# A nanobody against ribosomal protein bS20

The binder covers a patch of bacterial small ribosomal subunit protein bS20 made of two helical stretches and the loops that follow them. One stretch offers small side chains and acidic groups, and the other lies near the end of the chain.

Target sequence: MANHASALKRMRQTQKRRARNRHYRSSMRTQIKKVRAAVEAGDHETASQELNAAVAVIQRLAGKKIIHPRNASRKVSRLYAAVNGLKASE

Starting nanobody: QVQLQESGGGLVQAGGSLRLSCAASGYTSSIYSIGWYRQAPGKEREFVAAILRSGSIYYADSVKGRFTISRDNAKNTVYLQMNSLKPEDTAVYYCAARLGRRTRPGYWGQGTQVTVSS

Co-folded model of the target and the binder:
Amino acid sequence: MANHASALKRMRQTQKRRARNRHYRSSMRTQIKKVRAAVEAGDHETASQELNAAVAVIQRLAGKKIIHPRNASRKVSRLYAAVNGLKASE
Amino acid sequence: QVQLQESGGGLVQAGGSLRLSCAASGYTSSIYSIGWYRQAPGKEREFVAAILRSGSIYYADSVKGRFTISRDNAKNTVYLQMNSLKPEDTAVYYCAARLGRRTRPGYWGQGTQVTVSS
């Protein structure tokens, strides 16, 4: 009986944590999307500003262990490459 | 080779409208996007609007709802309709062509002056 009530509490806490983490990941994806839209437009100034914001969000989520540090590093690296490409001529 | 020629600049009172044109010639099939950039005195050149070969359209936040970019493929011409003009829109407007998805513009027009008086 006590184990049943404790199991229900843990399930509710797990669902609450998963919903929170989904919200944080959605916010990260929105910020990444802003960087990519600015790159696609050829708007280097906006792309650089949104990159700084996206890097901060990605690094924060890695610090919270919502995303793995290796995954965060890869995302940051790929975003820098995309924005820096706007400076090079082909 | 791609050549771009802007036209349609001028002096207008605040709240007025102007329509800029960017005529492209040469190897226009190589163009990934045509964009408008502007440079006010003492400021860095900034992005205004772009239209991609796909038809996707982008605007800087400062011009959304006031400026409209469009394209006439038969004439190889891109237009920038500028409505509700403000003194802070005063600048030399350049059209520019990008040949790739993630590259800076490789070809520029000569620029056309837009002056918005208060």

Numbering is sequential along each chain, not by an antibody scheme. Every structure here, and every gain, loss or lack of change, is a computed estimate rather than a measurement.

At the start, binder framework residue Y37 hydrogen bonds to the backbone of target G42, and binder F47 rests against target A41 and D43. CDR2 and CDR3 supply most other contacts. Each step alters the working design, the best so far.

## Step 1: R98->Y, R102->H and T103->W

In binder CDR3, R98 hydrogen bonds to the backbone of target V39, E40 and A41, R102 lies against target A82, and T103 grazes target G85 and L86. Together, the replacements are expected to lower affinity sharply. No reliable pose emerges, and the loss cannot be assigned to any one of them.

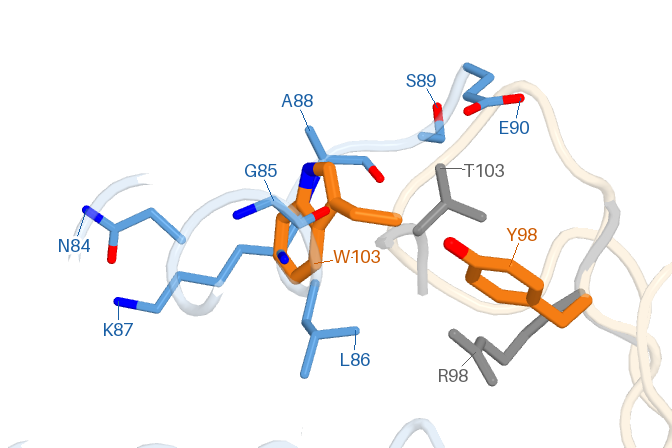
R98->Y and T103->W overlaid on the earlier pose, with old side chains gray, new ones orange and target residues N84 to E90 blue. In every panel, a dashed line is a polar contact in that particular model; the text follows the consensus of the predictions, so the two can differ.

## Step 2: Y58->Q

Binder Y58, in CDR2, covers target A37, E40 and A41 and hydrogen bonds to E40. Glutamine greatly weakens predicted binding, leaving the pose uncertain. It can still form hydrogen bonds, so the likely loss is the broad ring over the small alanines.

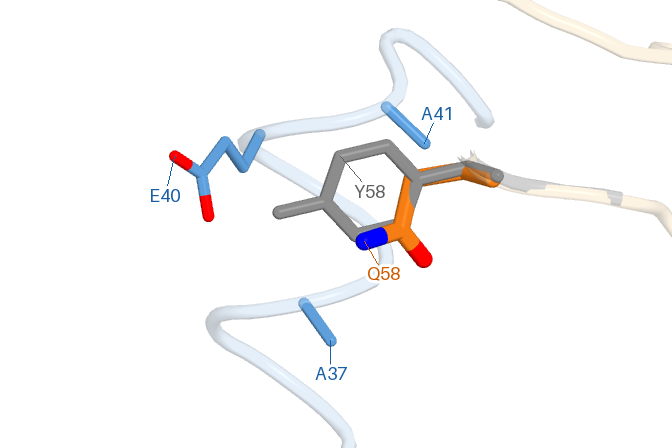
Y58->Q overlaid on the earlier pose, with target A37, E40 and A41.

## Step 3: R98->A

Besides its backbone hydrogen bonds, binder R98 leans on target G42. Alanine in the working design seems highly unfavorable to predicted binding, and gives no dependable complex. A methyl group presumably cannot replace arginine's bonds to the carbonyl oxygens exposed where the target helix ends.

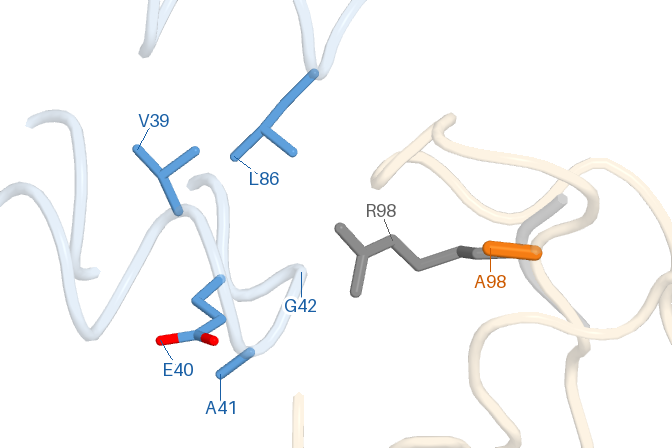
R98->A overlaid on the earlier pose, with target V39 to G42 and L86.

## Step 4: L52->F, L99->Y and R104->L

Binder L52 rests against target E40, while binder L99 has no lasting contact. Binder R104 shares a backbone hydrogen bond with target L86 and lies along K87 and A88. Modelled engagement falls far below that of the working design. With no settled pose, the three effects cannot be separated.

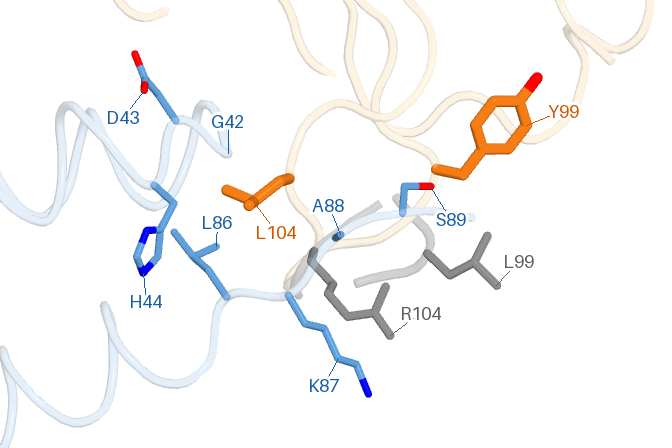
R104->L and L99->Y, with target G42 to H44 and L86 to S89.

## Step 5: R98->L

Leucine replaces the binder arginine that bonds to the backbone of target V39 to A41. It is expected to lower affinity greatly, and the binder finds no clear placement. Nonpolar bulk apparently cannot stand in for hydrogen bond donors.

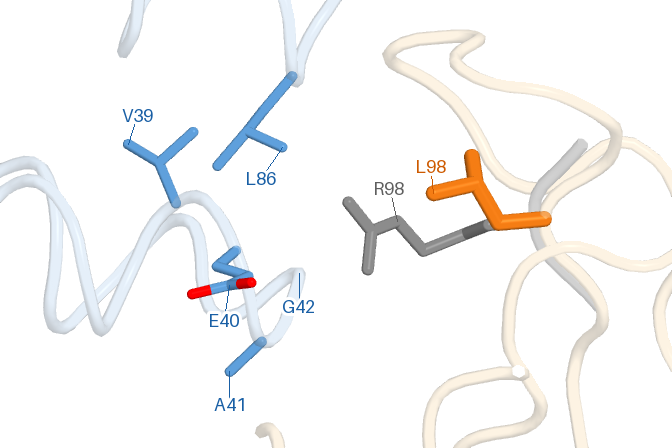
R98->L overlaid on the earlier pose, with target V39 to G42 and L86.

## Step 6: L52->G

Binder L52, in CDR2, lies against target E40. Removing its side chain severely weakens predicted binding, and no trustworthy pose remains. Glycine may both uncover E40 and loosen the loop.

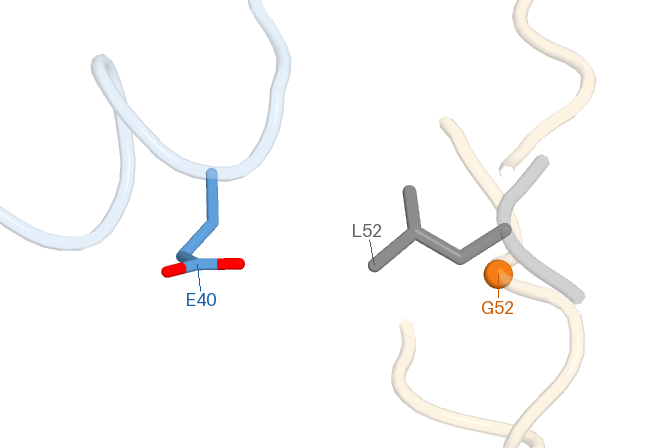
L52->G, with target E40.

## Step 7: R98->S

Serine puts a small polar group where binder R98 reaches the backbone of target V39 to A41. This seems strongly unfavorable to computed binding, with the pose unresolved. The hydroxyl can donate a hydrogen bond, but probably sits too far away.

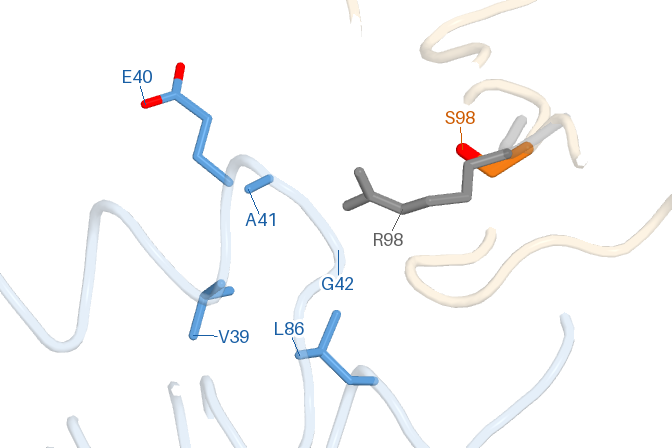
R98->S overlaid on the earlier pose, with target V39 to G42 and L86.

## Step 8: R104->G

Binder R104 runs along target K87 and A88, its backbone bonded to that of L86. With glycine, modelled engagement improves, and this variant becomes the working design. G104 makes a backbone hydrogen bond to target S89. Losing the side chain may let CDR3 settle differently against the target's tail, and it removes a positive charge near K87.

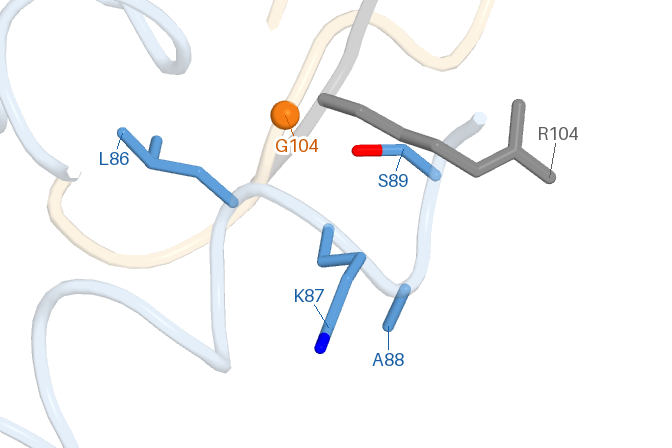
R104->G, with target L86 to S89.

## Step 9: R98->F

Binder R98 now bonds to the backbone of target V39 and E40 and still touches G42. Phenylalanine is expected to lower affinity steeply, and yields no credible pose. Its ring is flat like arginine's guanidinium group, but lacks the donors and charge that probably matter here.

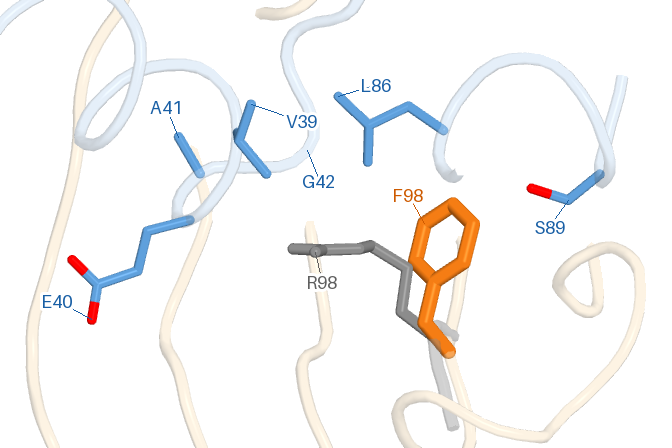
R98->F overlaid on the earlier pose, with target V39 to G42, L86 and S89.

## Step 10: A50->W

Binder A50, in CDR2, only brushes target A41. Tryptophan greatly weakens predicted binding, and the complex is left undefined. There is probably too little room for an indole ring.

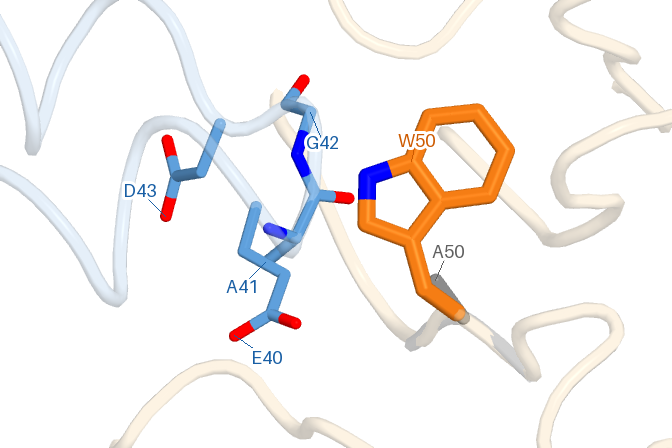
A50->W overlaid on the earlier pose, with target E40 to D43.

## Step 11: R101->Y

Binder R101, in CDR3, makes glancing contact with target V39. Tyrosine seems inconsequential for predicted binding, so R101 stays. The ring settles against target V39 and E40, but this added contact brings no evident gain.

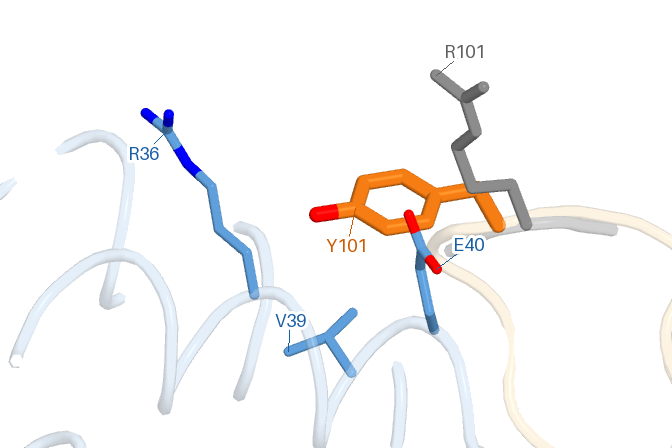
R101->Y, with target R36, V39 and E40.

## Step 12: R102->M

Binder R102 now only skims target G85 and L86. With methionine, modelled engagement is comparable to the working design, which is kept. M102 rests on target A82, suggesting that neither losing the positive charge nor adding this nonpolar contact is enough to help.

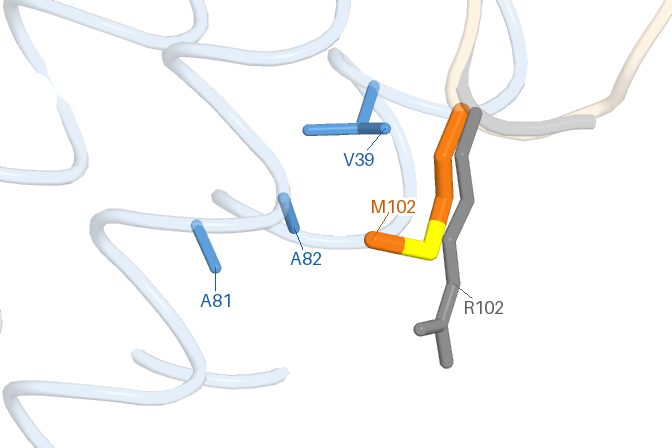
R102->M, with target V39, A81 and A82.

## Step 13: G104->V

Binder G104 holds a backbone hydrogen bond to target S89. Valine is expected to lower affinity greatly. V104 lies against target L86, K87 and A88 without that bond, and binder R102 returns to target A82. These contacts resemble those seen with R104, so a side chain here may prevent the arrangement glycine allows.

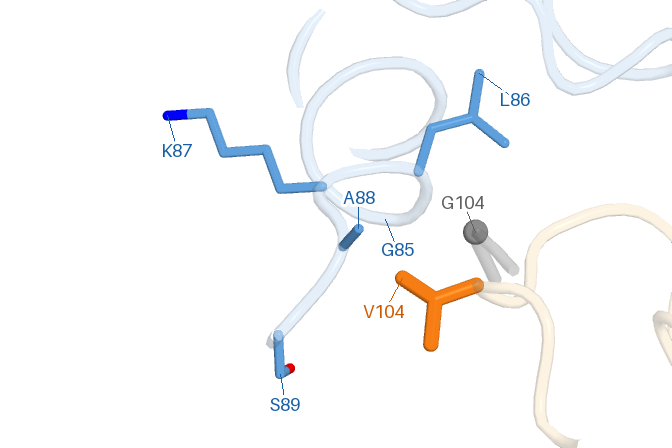
G104->V, with target G85 to S89.

## Step 14: R102->E

This replacement reverses the charge of binder R102, which lightly touches target G85 and L86. It improves predicted binding and enters the working design. E102 forms a salt bridge with target R36 and lies against V39 and A82. Since methionine also reaches A82 without benefit, the charge pairing is the likely source of the gain.

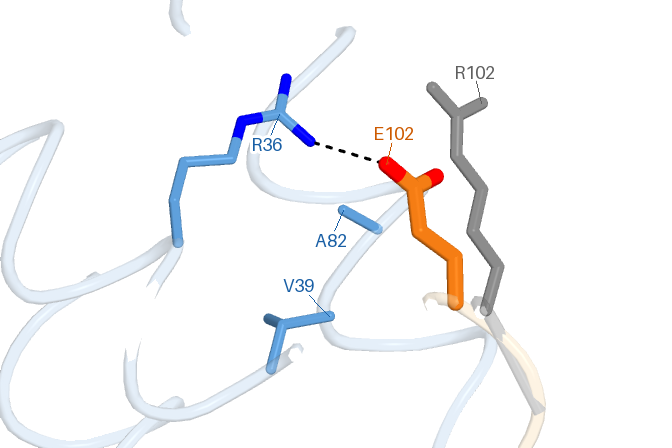
R102->E, with target R36, V39 and A82.

## Step 15: Y32->F, S33->A and L52->V

In binder CDR1, Y32 grazes target E40 and S33 has no persistent contact, while binder L52 rests against E40. The combination seems favorable to predicted binding, and all three are carried forward. F32 and V52 both lie against E40, A33 stays out of contact, and binder R101 gains a salt bridge with E40. The glutamate may be better enclosed, though no single replacement can be credited.

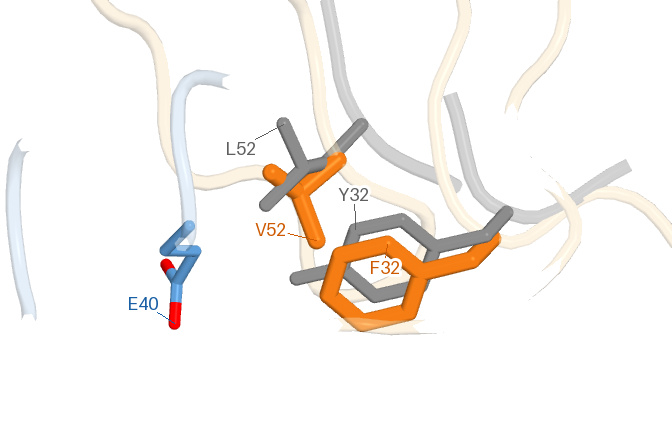
L52->V and Y32->F, with target E40.

## Step 16: F32->M, A50->E and P105->A

Binder F32 contacts target E40, A50 brushes target A41, and P105 skims target L86 and S89. Modelled engagement drops far below the working design, with no reliable pose. A lost ring, a new acid near an acidic patch or a looser CDR3 could each contribute.

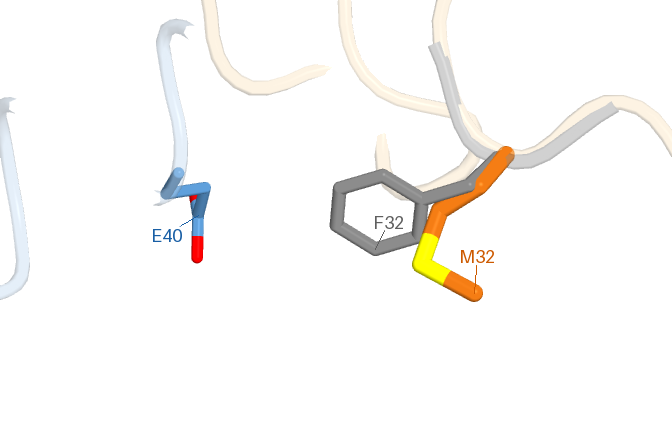
F32->M overlaid on the earlier pose, with target E40.

## Step 17: R98->L

Leucine is tried in the updated working design, where binder R98 bonds to the backbone of target V39 and E40. It is again expected to lower affinity sharply, with no stable placement. The newer contacts apparently cannot compensate for those bonds.

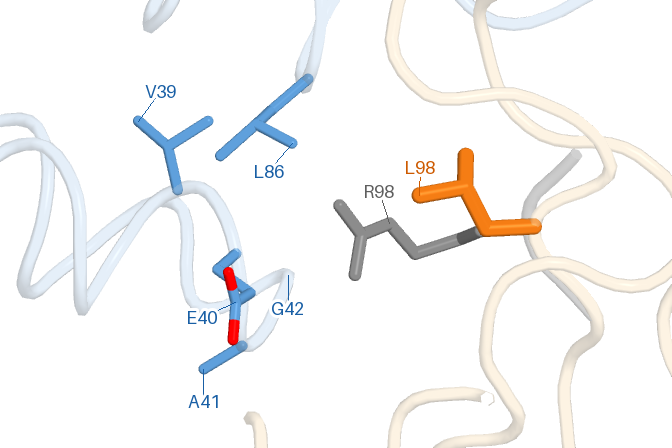
R98->L overlaid on the earlier pose, with target V39 to G42 and L86.

## Step 18: R98->F

Phenylalanine is also revisited at binder R98, which meets target V39, E40 and G42. It greatly weakens predicted binding and leaves the pose in doubt. As with the other replacements here, the likely cause is the loss of a long, charged hydrogen bond donor.

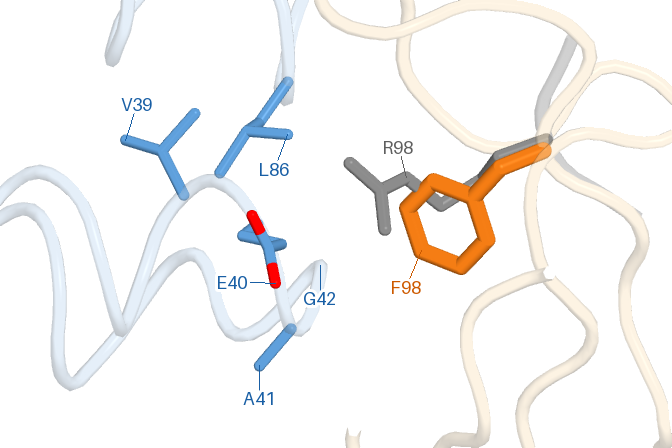
R98->F overlaid on the earlier pose, with target V39 to G42 and L86.

## The final design

The best design comes from step 15 and carries Y32->F, S33->A, L52->V, R102->E and R104->G. Its interface is modelled with confidence, and its predicted binding is far better than at the start.

Final nanobody: QVQLQESGGGLVQAGGSLRLSCAASGYTSSIFAIGWYRQAPGKEREFVAAIVRSGSIYYADSVKGRFTISRDNAKNTVYLQMNSLKPEDTAVYYCAARLGRETGPGYWGQGTQVTVSS

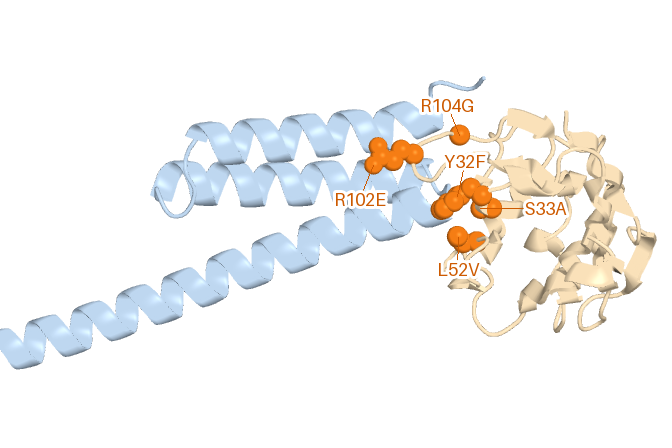
The whole final complex, with the target pale blue, the binder pale orange and side chains that differ from the start as orange spheres.

## What this target wants

The predictions favor a binder built around the helix end at target V39 to G42. Arginine at binder position 98 bonds to the backbone there, and alanine, serine, leucine and phenylalanine all fare far worse. Tyrosine at binder 58 covers target A37 and A41 and bonds to E40. Binder F32 and V52 give E40 nonpolar neighbors, a combination tested only along with A33. Binder R101 pairs with E40, although tyrosine does about as well there before that bridge forms. Framework Y37 and F47 contact target G42, A41 and D43, but are never varied.

In CDR3, the predictions favor glutamate at binder 102, opposite target R36, and glycine at 104, whose backbone finally bonds to that of target G85. They disfavor replacing R98, glutamine at 58, glycine at 52, tryptophan at 50 and valine at 104. Added nonpolar contact alone, at 101 or 102, brings no predicted gain.